User: The target is a bacterial restriction endonuclease type IV Mrr domain-containing protein.

Target sequence: MRIPMLTENDVIKFVCKQLEKEGFEISQQLNTSQVGIDIIAQSKSGSQCYVEAKGATSSKFWSSRFEKGFSKSQVKTHIGVALVAAFKVKDTYPEHESIIAIPNNDSHRQMVQSMRGPIKASGIKVWLISNDGRVDKFI

Starting minibinder: MSEEERALEELVERVRWLARRLKVSEERRRKIEEIIAKARKGDEEAVDKYFDVMVELFTEAASQ

Here is the predicted structure of the unmutated complex.
């Protein structure tokens, strides 16, 4: 039995839906081919939220990784990139929310759990996104 | 450049930014650059060490 894995664009879509449910207005939503912060949103009070998103699989059809999960090494690289990007947001805008959104699977969950202390200390939030779009505010 | 190479270069940029943000010593900066050079050659063990460097720098930055 095969369960669909999230691409980065899938994660972005689900995060935007969740933010809108919470009353945020999406001011920026990039796809994987664009440079910049994946999602920027504002609450009615003017609070800002910045999200870096990562997927569980490559979107490239011809790749031997299509419909296969990323390796442990790839997950490490992706999480490292996301964490520093999110930290830079907090370092620049301490009053804004900085979130990384990643798939709710064992490899991503365990990776961020191993860094829970410093992630919490930095003020970064971690959202785990299930294949059906359910959001778990994990850190 | 492959997706894997692109992701690695992005992580390199991030680690260098952290090192500058923390104002690490010249000795420590050189050691970080040595690990980066090995990771660019595709050594998987070096990629793991490089991630450990990122975690160390991130933890220090988060504690400020």
């Amino acid at each position: 039995m095969r369960i669909p894995m999230l691409t980065e664009n899938d994660v972005i879509k689900f995060v935007c839906k969740q933010l809108e449910k919470e009353g945020f207005e999406i001011s920026q939503q990039l796809n994987t081919s664009q440079v910049g912060i994946d999602i920027i949103a504002q609450s009615k009070s003017g609070s800002q939220c910045y999200v870096e998103a990562k997927g569980a699989t490559s979107s490239k059809f011809w790749s031997s990784r299509f419909e296969k999960g990323f390796s442990k090494s790839q997950v490490k690289t992706h999480i490292g990139v996301a964490l520093v990007a999110a930290f830079k947001v907090k370092d620049t805008y301490p009053e804004h929310e900085s979130i990384i959104a990643i798939p709710n699977n064992d490899s991503h969950r365990q990776m961020v759990q191993s860094m829970r202390g410093p992630i919490k200390a930095s003020g970064i939030k971690v959202w785990l996104i299930s294949n059906d779009g359910r959001v778990d505010k994990f850190i | 450049m492959s997706e894997e190479e692109r992701a690695l270069e992005e992580l390199v940029e991030r680690v260098r930014w952290l090192a500058r943000r923390l104002k690490v010593s010249e000795e420590r900066r050189r050691k970080i650059e040595e690990i980066i050079a090995k990771a660019r050659k595709g050594d998987e063990e070096a990629v793991d060490k490089y991630f450990d460097v990122m975690v160390e720098l991130f933890t220090e930055a988060a504690s400020q």

Expert: Every structure and binding outcome here is a prediction from modelled target–binder complexes, not a measurement.

User: What does mutating the binder's Glu3 to Ala do?

Expert: Predicted affinity stays about the same. Glu3, in the first helix, hydrogen-bonds to target Ser58, whereas alanine makes no lasting contact, so that bond seems dispensable. The starting design remains the incumbent, the best so far.

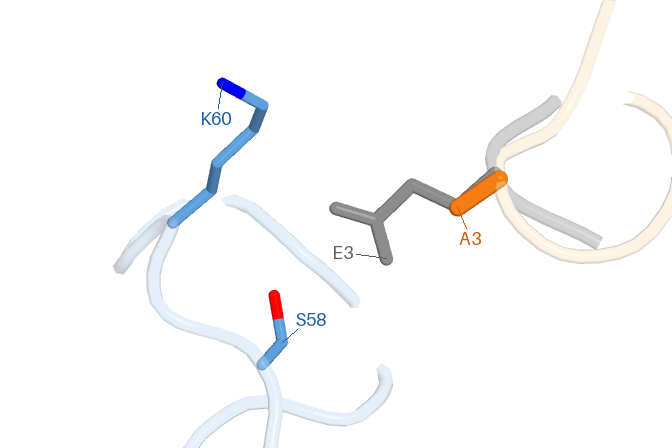
Binder Glu3 to Ala near target Ser58 and Lys60, with the old side chain gray, the new one orange and target residues blue. Each close-up shows one of several predicted models, with close polar atoms joined by dashes; a bond that most other predictions lack is treated as absent in the text.

User: And Glu3 to Gly?

Expert: Again, no real change in binding is predicted. The bond to target Ser58 goes, and even losing the whole side chain appears tolerable this near the binder's end.

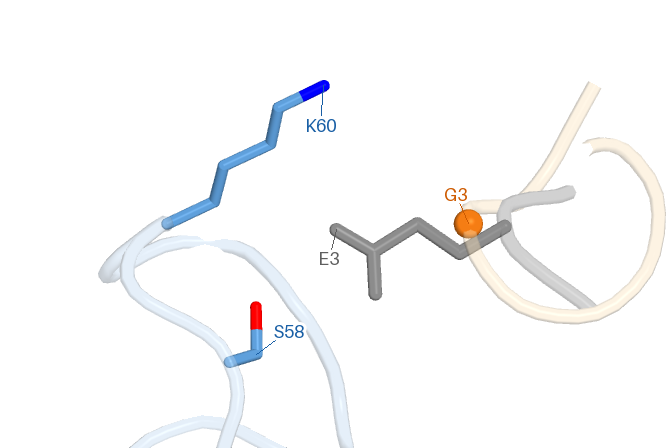
Glu3 to Gly beside target Ser58 and Lys60.

User: How about Arg14 to Trp with Ala62 to Met?

Expert: The pair is expected to reduce affinity sharply. In the incumbent, Arg14 rests on target Val81 and Val84, while Ala62, in the third helix, meets target Pro118 and Ser122. The mutant has no reliable placement; either larger side chain could crowd the interface.

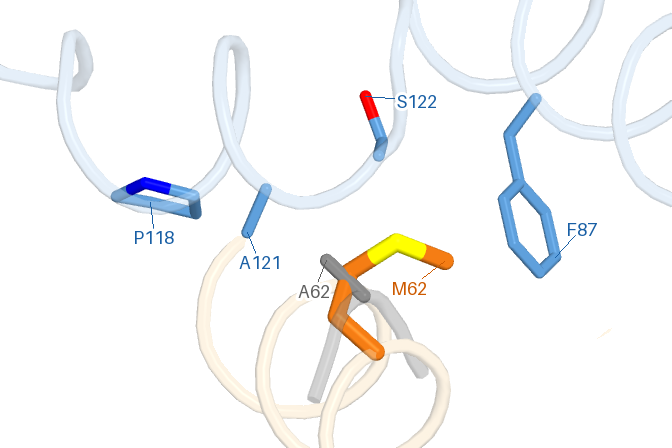
Ala62 to Met among target Phe87, Pro118, Ala121 and Ser122.

User: What about Glu10 to Leu?

Expert: Predicted affinity hardly moves. Leucine lies against target Val81 as glutamate does, and binder Arg14 now sits near the like-charged target Lys88. The greasier side chain brings no net benefit.

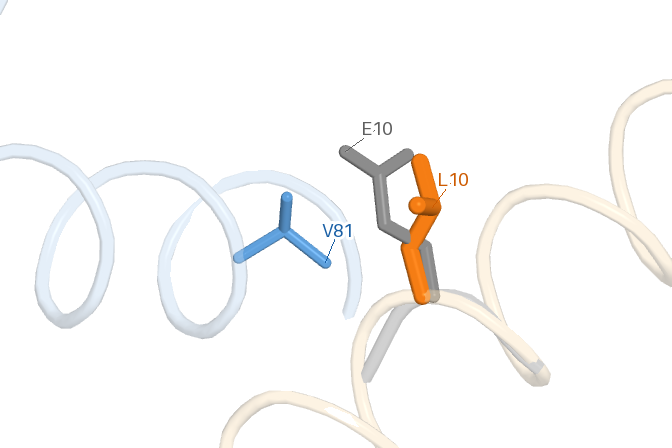
Glu10 to Leu next to target Val81.

User: What happens with Glu3 to Tyr?

Expert: Binding is predicted to be much the same. The ring trades the bond to target Ser58 for contact with target Phe70 and His78, suggesting that position 3 accepts very different side chains.

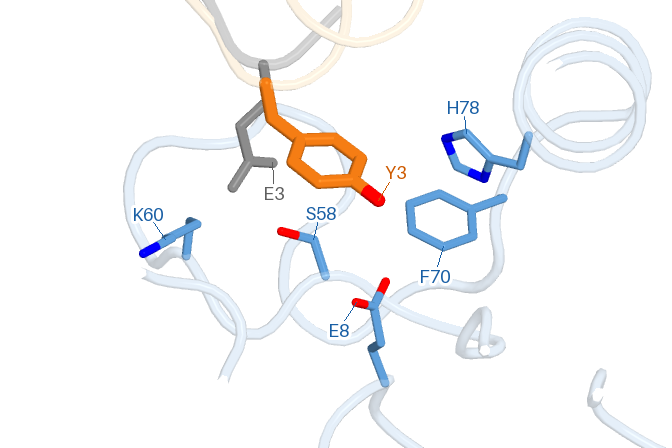
Glu3 to Tyr with target Glu8, Ser58, Lys60, Phe70 and His78.

User: And Glu10 to Gln plus Leu18 to Phe?

Expert: The modelled interface deteriorates. Gln10 still touches target Val81, and Phe18 adds target Phe87 to leucine's contact with Val84. Binder Met54 gains target Met115, but binder Arg21 loses its packing against target Asp91. The ring may disturb that end of the helix, though its effect isn't isolated.

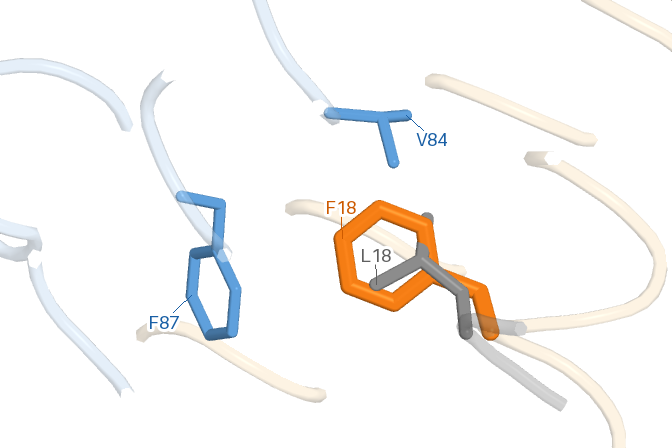
Leu18 to Phe near target Val84 and Phe87.

User: What does Ala61 to Pro do?

Expert: It is predicted to impair binding severely. Ala61 nestles against target Phe87, but the mutant finds no dependable binding mode. Proline lacks the backbone hydrogen a helix needs and probably distorts the third helix here.

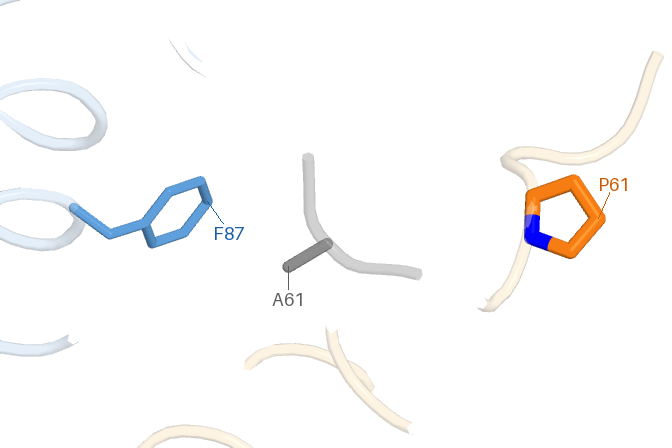
Ala61 to Pro, overlaid on the incumbent's pose, beside target Phe87.

User: How does Leu18 to Glu with Val47 to Glu fare?

Expert: Predicted affinity decreases steeply. Leu18 covers target Val84, whereas Val47 only grazes target Ser73. With both charged, the complex becomes uncertain. Burying a carboxylate against valine is a plausible cost, although Glu47 may contribute.

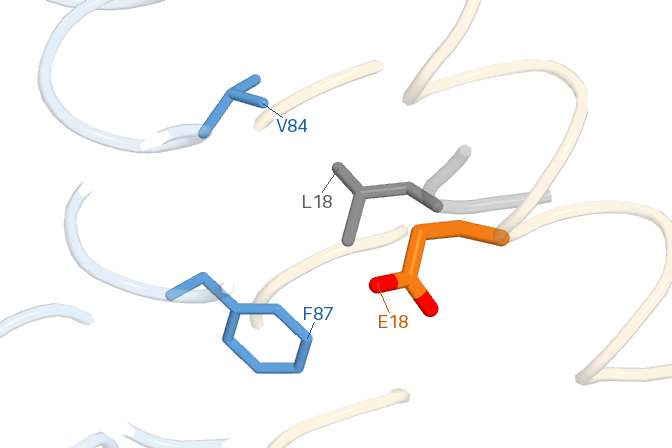
Leu18 to Glu by target Val84 and Phe87.

User: What about Arg14 to Val and Ala61 to Met?

Expert: The modelled interface deteriorates greatly. Val14 keeps target Val81 and Val84, and Met61 keeps target Phe87. However, binder Glu10 and Leu11 slip off target Val81, and binder Arg21 stops packing against target Asp91. Valine's poor fit to helices or methionine's bulk could be shifting the binder.

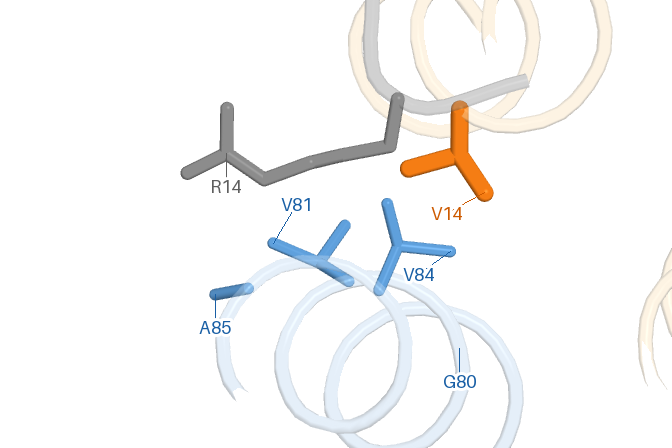
Arg14 to Val with target Gly80, Val81, Val84 and Ala85.

User: And Phe51 to Tyr together with Phe58 to Tyr?

Expert: These mutations are expected to enhance affinity, making this mutant the incumbent. Both lie in the third helix. Tyr51 keeps target Lys76 and Met111. Tyr58 retains target Leu83, Phe87, Met115 and Pro118, exchanges Ile119 and Ile124 for Val84 and Ser122, and hydrogen-bonds to that serine. Binder Arg14, Leu18 and Ala62 also gain contacts, while binder Trp17 leaves target Phe87. Tyrosine preserves ring packing while adding a polar tip, but either mutation could account for the gain.

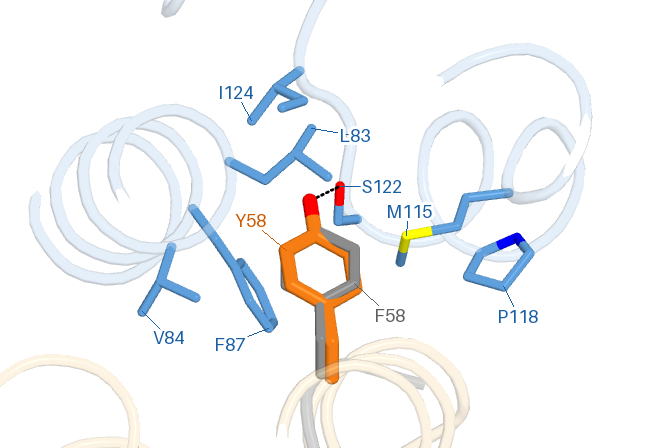
Phe58 to Tyr among target Leu83, Val84, Phe87, Met115, Pro118, Ser122 and Ile124.

User: What follows from Arg14 to Gln with Tyr51 to Phe?

Expert: Predicted affinity decreases. Gln14 keeps target Val84, loses Ala85 and hydrogen-bonds to Lys88. Phe51 touches target Lys76 and Met111 just as tyrosine does. Poorer nonpolar coverage at 14 or the missing hydroxyl at 51 might be responsible.

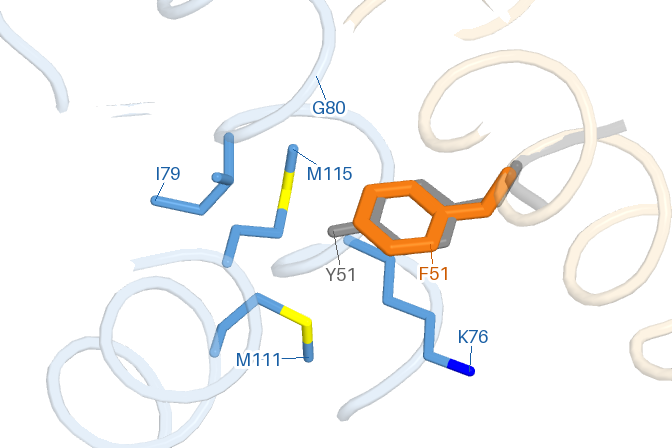
Tyr51 to Phe near target Lys76, Ile79, Gly80, Met111 and Met115.

User: How about Glu4 to Gln and Tyr51 to Arg?

Expert: A large loss of affinity is expected. In the incumbent, Glu4 hydrogen-bonds to target Gln74 and Tyr51 lies against target Lys76 and Met111; the mutant cannot be placed with confidence. Arginine removes the ring and brings positive charge near a lysine, a likely but unisolated cause.

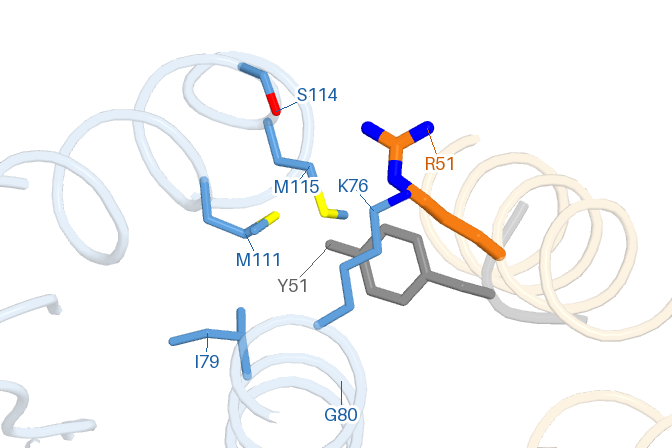
Tyr51 to Arg, overlaid on the incumbent's pose, with target Lys76, Ile79, Gly80, Met111, Ser114 and Met115.

User: And Leu11 to Ile with Met54 to Leu?

Expert: Together they are predicted to impair binding badly. Leu11 covers target Thr77, Gly80 and Val81, and Met54 covers Gly80 and Val84 on that same target helix. No convincing complex emerges for the mutant. Both replacements branch nearer the backbone, so shape may matter here as well as hydrophobicity.

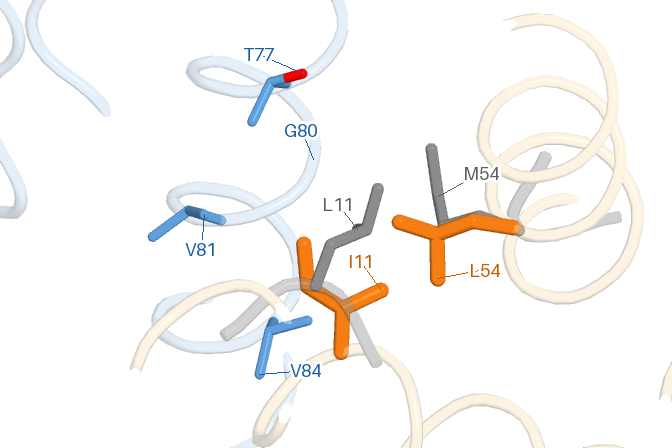
Leu11 to Ile and Met54 to Leu against target Thr77, Gly80, Val81 and Val84.

User: What does Leu11 to Phe do?

Expert: The modelled interface improves, and this becomes the incumbent. Phenylalanine meets the same target Thr77, Gly80 and Val81, while binder Met54 shifts from target Gly80 to Met115. Glycine leaves a shallow hollow on a helix, which a flat ring plausibly fills better.

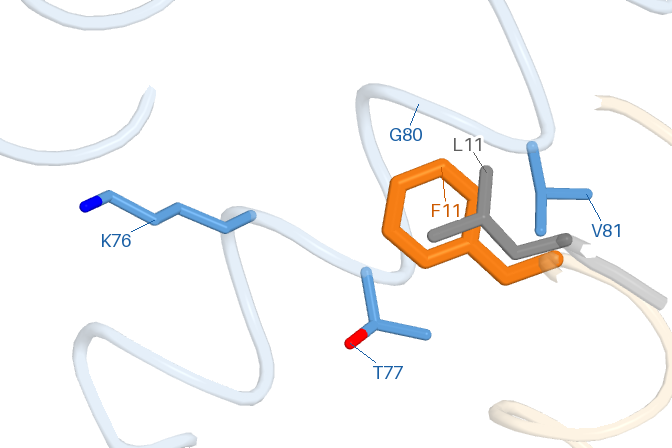
Leu11 to Phe over target Lys76, Thr77, Gly80 and Val81.

User: What about Glu3 to Gln plus Glu10 to Trp?

Expert: Predicted affinity decreases drastically. The incumbent's Glu3 hydrogen-bonds to target Ser58 and Ser63, and its Glu10 touches target Val81, but the mutant's position is unresolved. Given the earlier tolerance at 3, tryptophan's bulk at 10 is the likelier culprit.

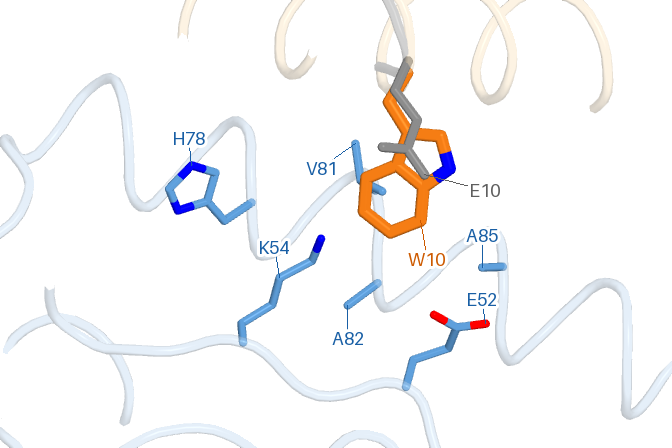
Glu10 to Trp, overlaid on the incumbent's pose, with target Glu52, Lys54, His78, Val81, Ala82 and Ala85.

User: And Leu18 to Tyr?

Expert: This is expected to reduce affinity substantially. Leucine fits against target Val84 and Phe87, whereas tyrosine yields no trustworthy complex. Alongside the mutants carrying Phe18 and Glu18, this suggests a snug nonpolar site that dislikes extra bulk or polarity.

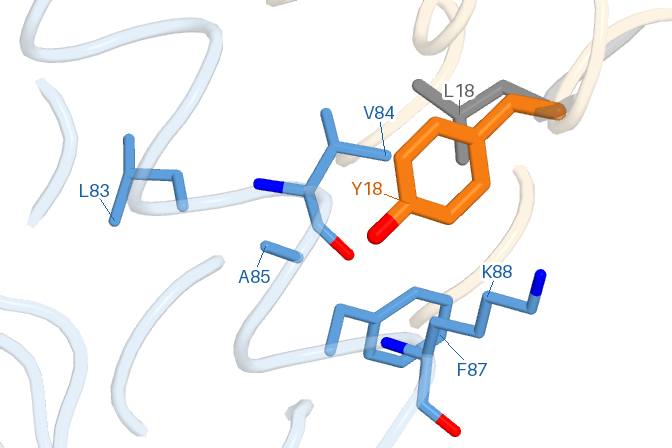
Leu18 to Tyr, overlaid on the incumbent's pose, near target Leu83, Val84, Ala85, Phe87 and Lys88.

User: How does Arg14 to Leu with Asp43 to Ser fare?

Expert: The pair is predicted to improve binding, and both mutations join the incumbent. Leu14 covers target Val81, Val84 and Ala85 as arginine does, but without a charge, and it suits a helix better than valine while being smaller than tryptophan. Position 43, in a loop, has no persistent target contact either way. Still, nearby binder Glu44 and Asp48 gain packing against target Ser73 and Lys76, respectively, so serine may contribute. Binder Ala62 also reaches target Phe87.

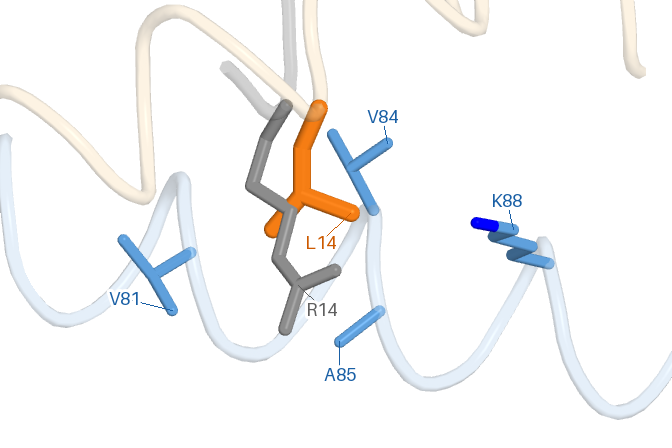
Arg14 to Leu beside target Val81, Val84, Ala85 and Lys88.

User: What happens with Tyr58 to Phe?

Expert: Predicted affinity is essentially unchanged, so the incumbent keeps tyrosine. Phenylalanine gives up target Val84 and the hydrogen bond to Ser122 but reaches Ile119 and Ile124. Binder Trp17, Tyr51 and Met54 gain contacts while Ala62 loses some. The hydroxyl at 58 seems optional, hinting that Tyr51 mattered more in the earlier pair.

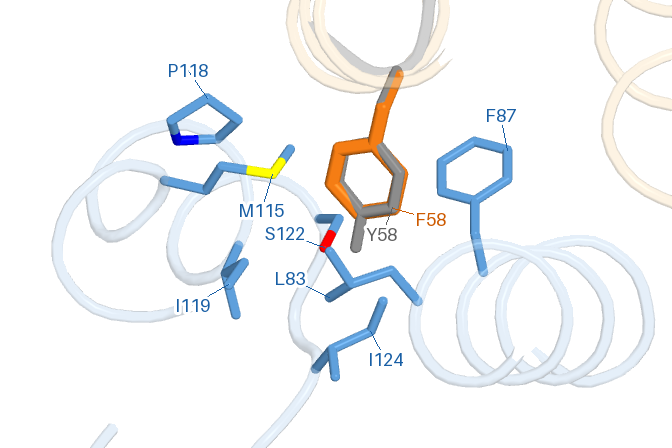
Tyr58 to Phe among target Leu83, Phe87, Met115, Pro118, Ile119, Ser122 and Ile124.

User: And Arg21 to Phe?

Expert: It is predicted to impair binding. The ring touches target Phe87 and Asp91 but cannot replace arginine's salt bridge to Asp91, which probably explains the loss. Binder Trp17 also swaps target Val84 and Asp91 for Phe87.

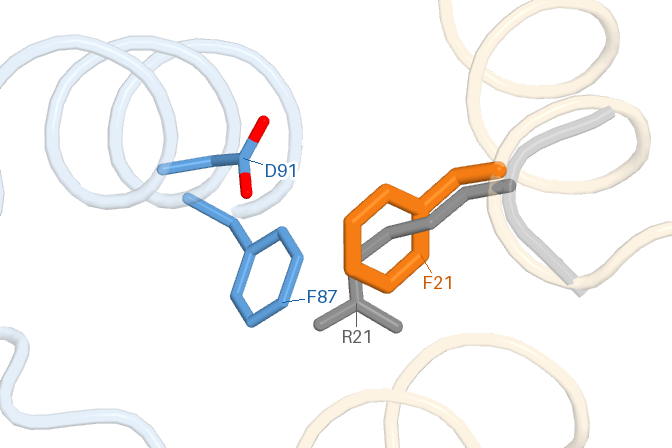
Arg21 to Phe near target Phe87 and Asp91.

User: Which design comes out best overall?

Expert: The one carrying Leu11 to Phe, Arg14 to Leu, Asp43 to Ser, Phe51 to Tyr and Phe58 to Tyr. Its predicted affinity is far above the starting design's, and its interface is modelled with confidence.

Final sequence: MSEEERALEEFVELVRWLARRLKVSEERRRKIEEIIAKARKGSEEAVDKYYDVMVELYTEAASQ

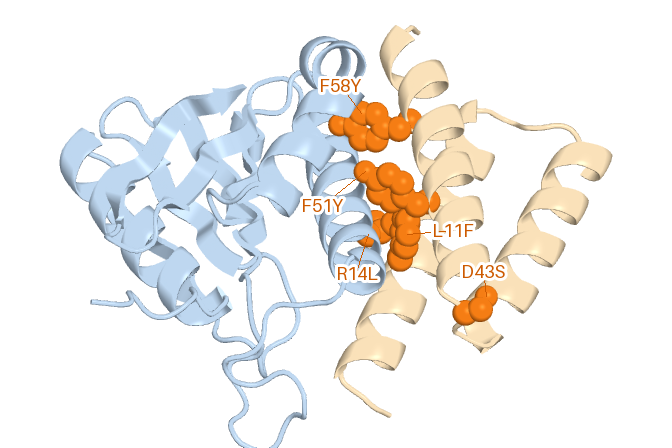
The final complex, with the target pale blue, the binder pale orange and the mutated side chains as orange spheres.

User: What does this target want from a binder?

Expert: The predictions favor two helices presenting well-fitted nonpolar side chains to the target helix running from Ser73 to Asp91. On the binder's first helix, that means phenylalanine at 11 over target Gly80, and leucines at 14 and 18 around target Val84. On its third, they favor rings at 51, by target Lys76 and Met111, and at 58, by target Leu83, Phe87 and Met115. Tyrosine may be preferable at 51, while tyrosine and phenylalanine both serve at 58. Met54 and the small Ala61 and Ala62 are worth keeping.

At the edges, binder Arg21 is favored opposite target Asp91, and binder Asp48 retains a salt bridge to target Lys76. Position 3 is permissive.

The predictions argue against proline at 61, tyrosine at 18 and trading Arg21 for phenylalanine. From paired mutations, and so less certainly, they also discourage tryptophan at 10 or 14, valine or glutamine at 14, charge at 18 or 51, phenylalanine at 18, methionine at 61 or 62, and combining isoleucine at 11 with leucine at 54.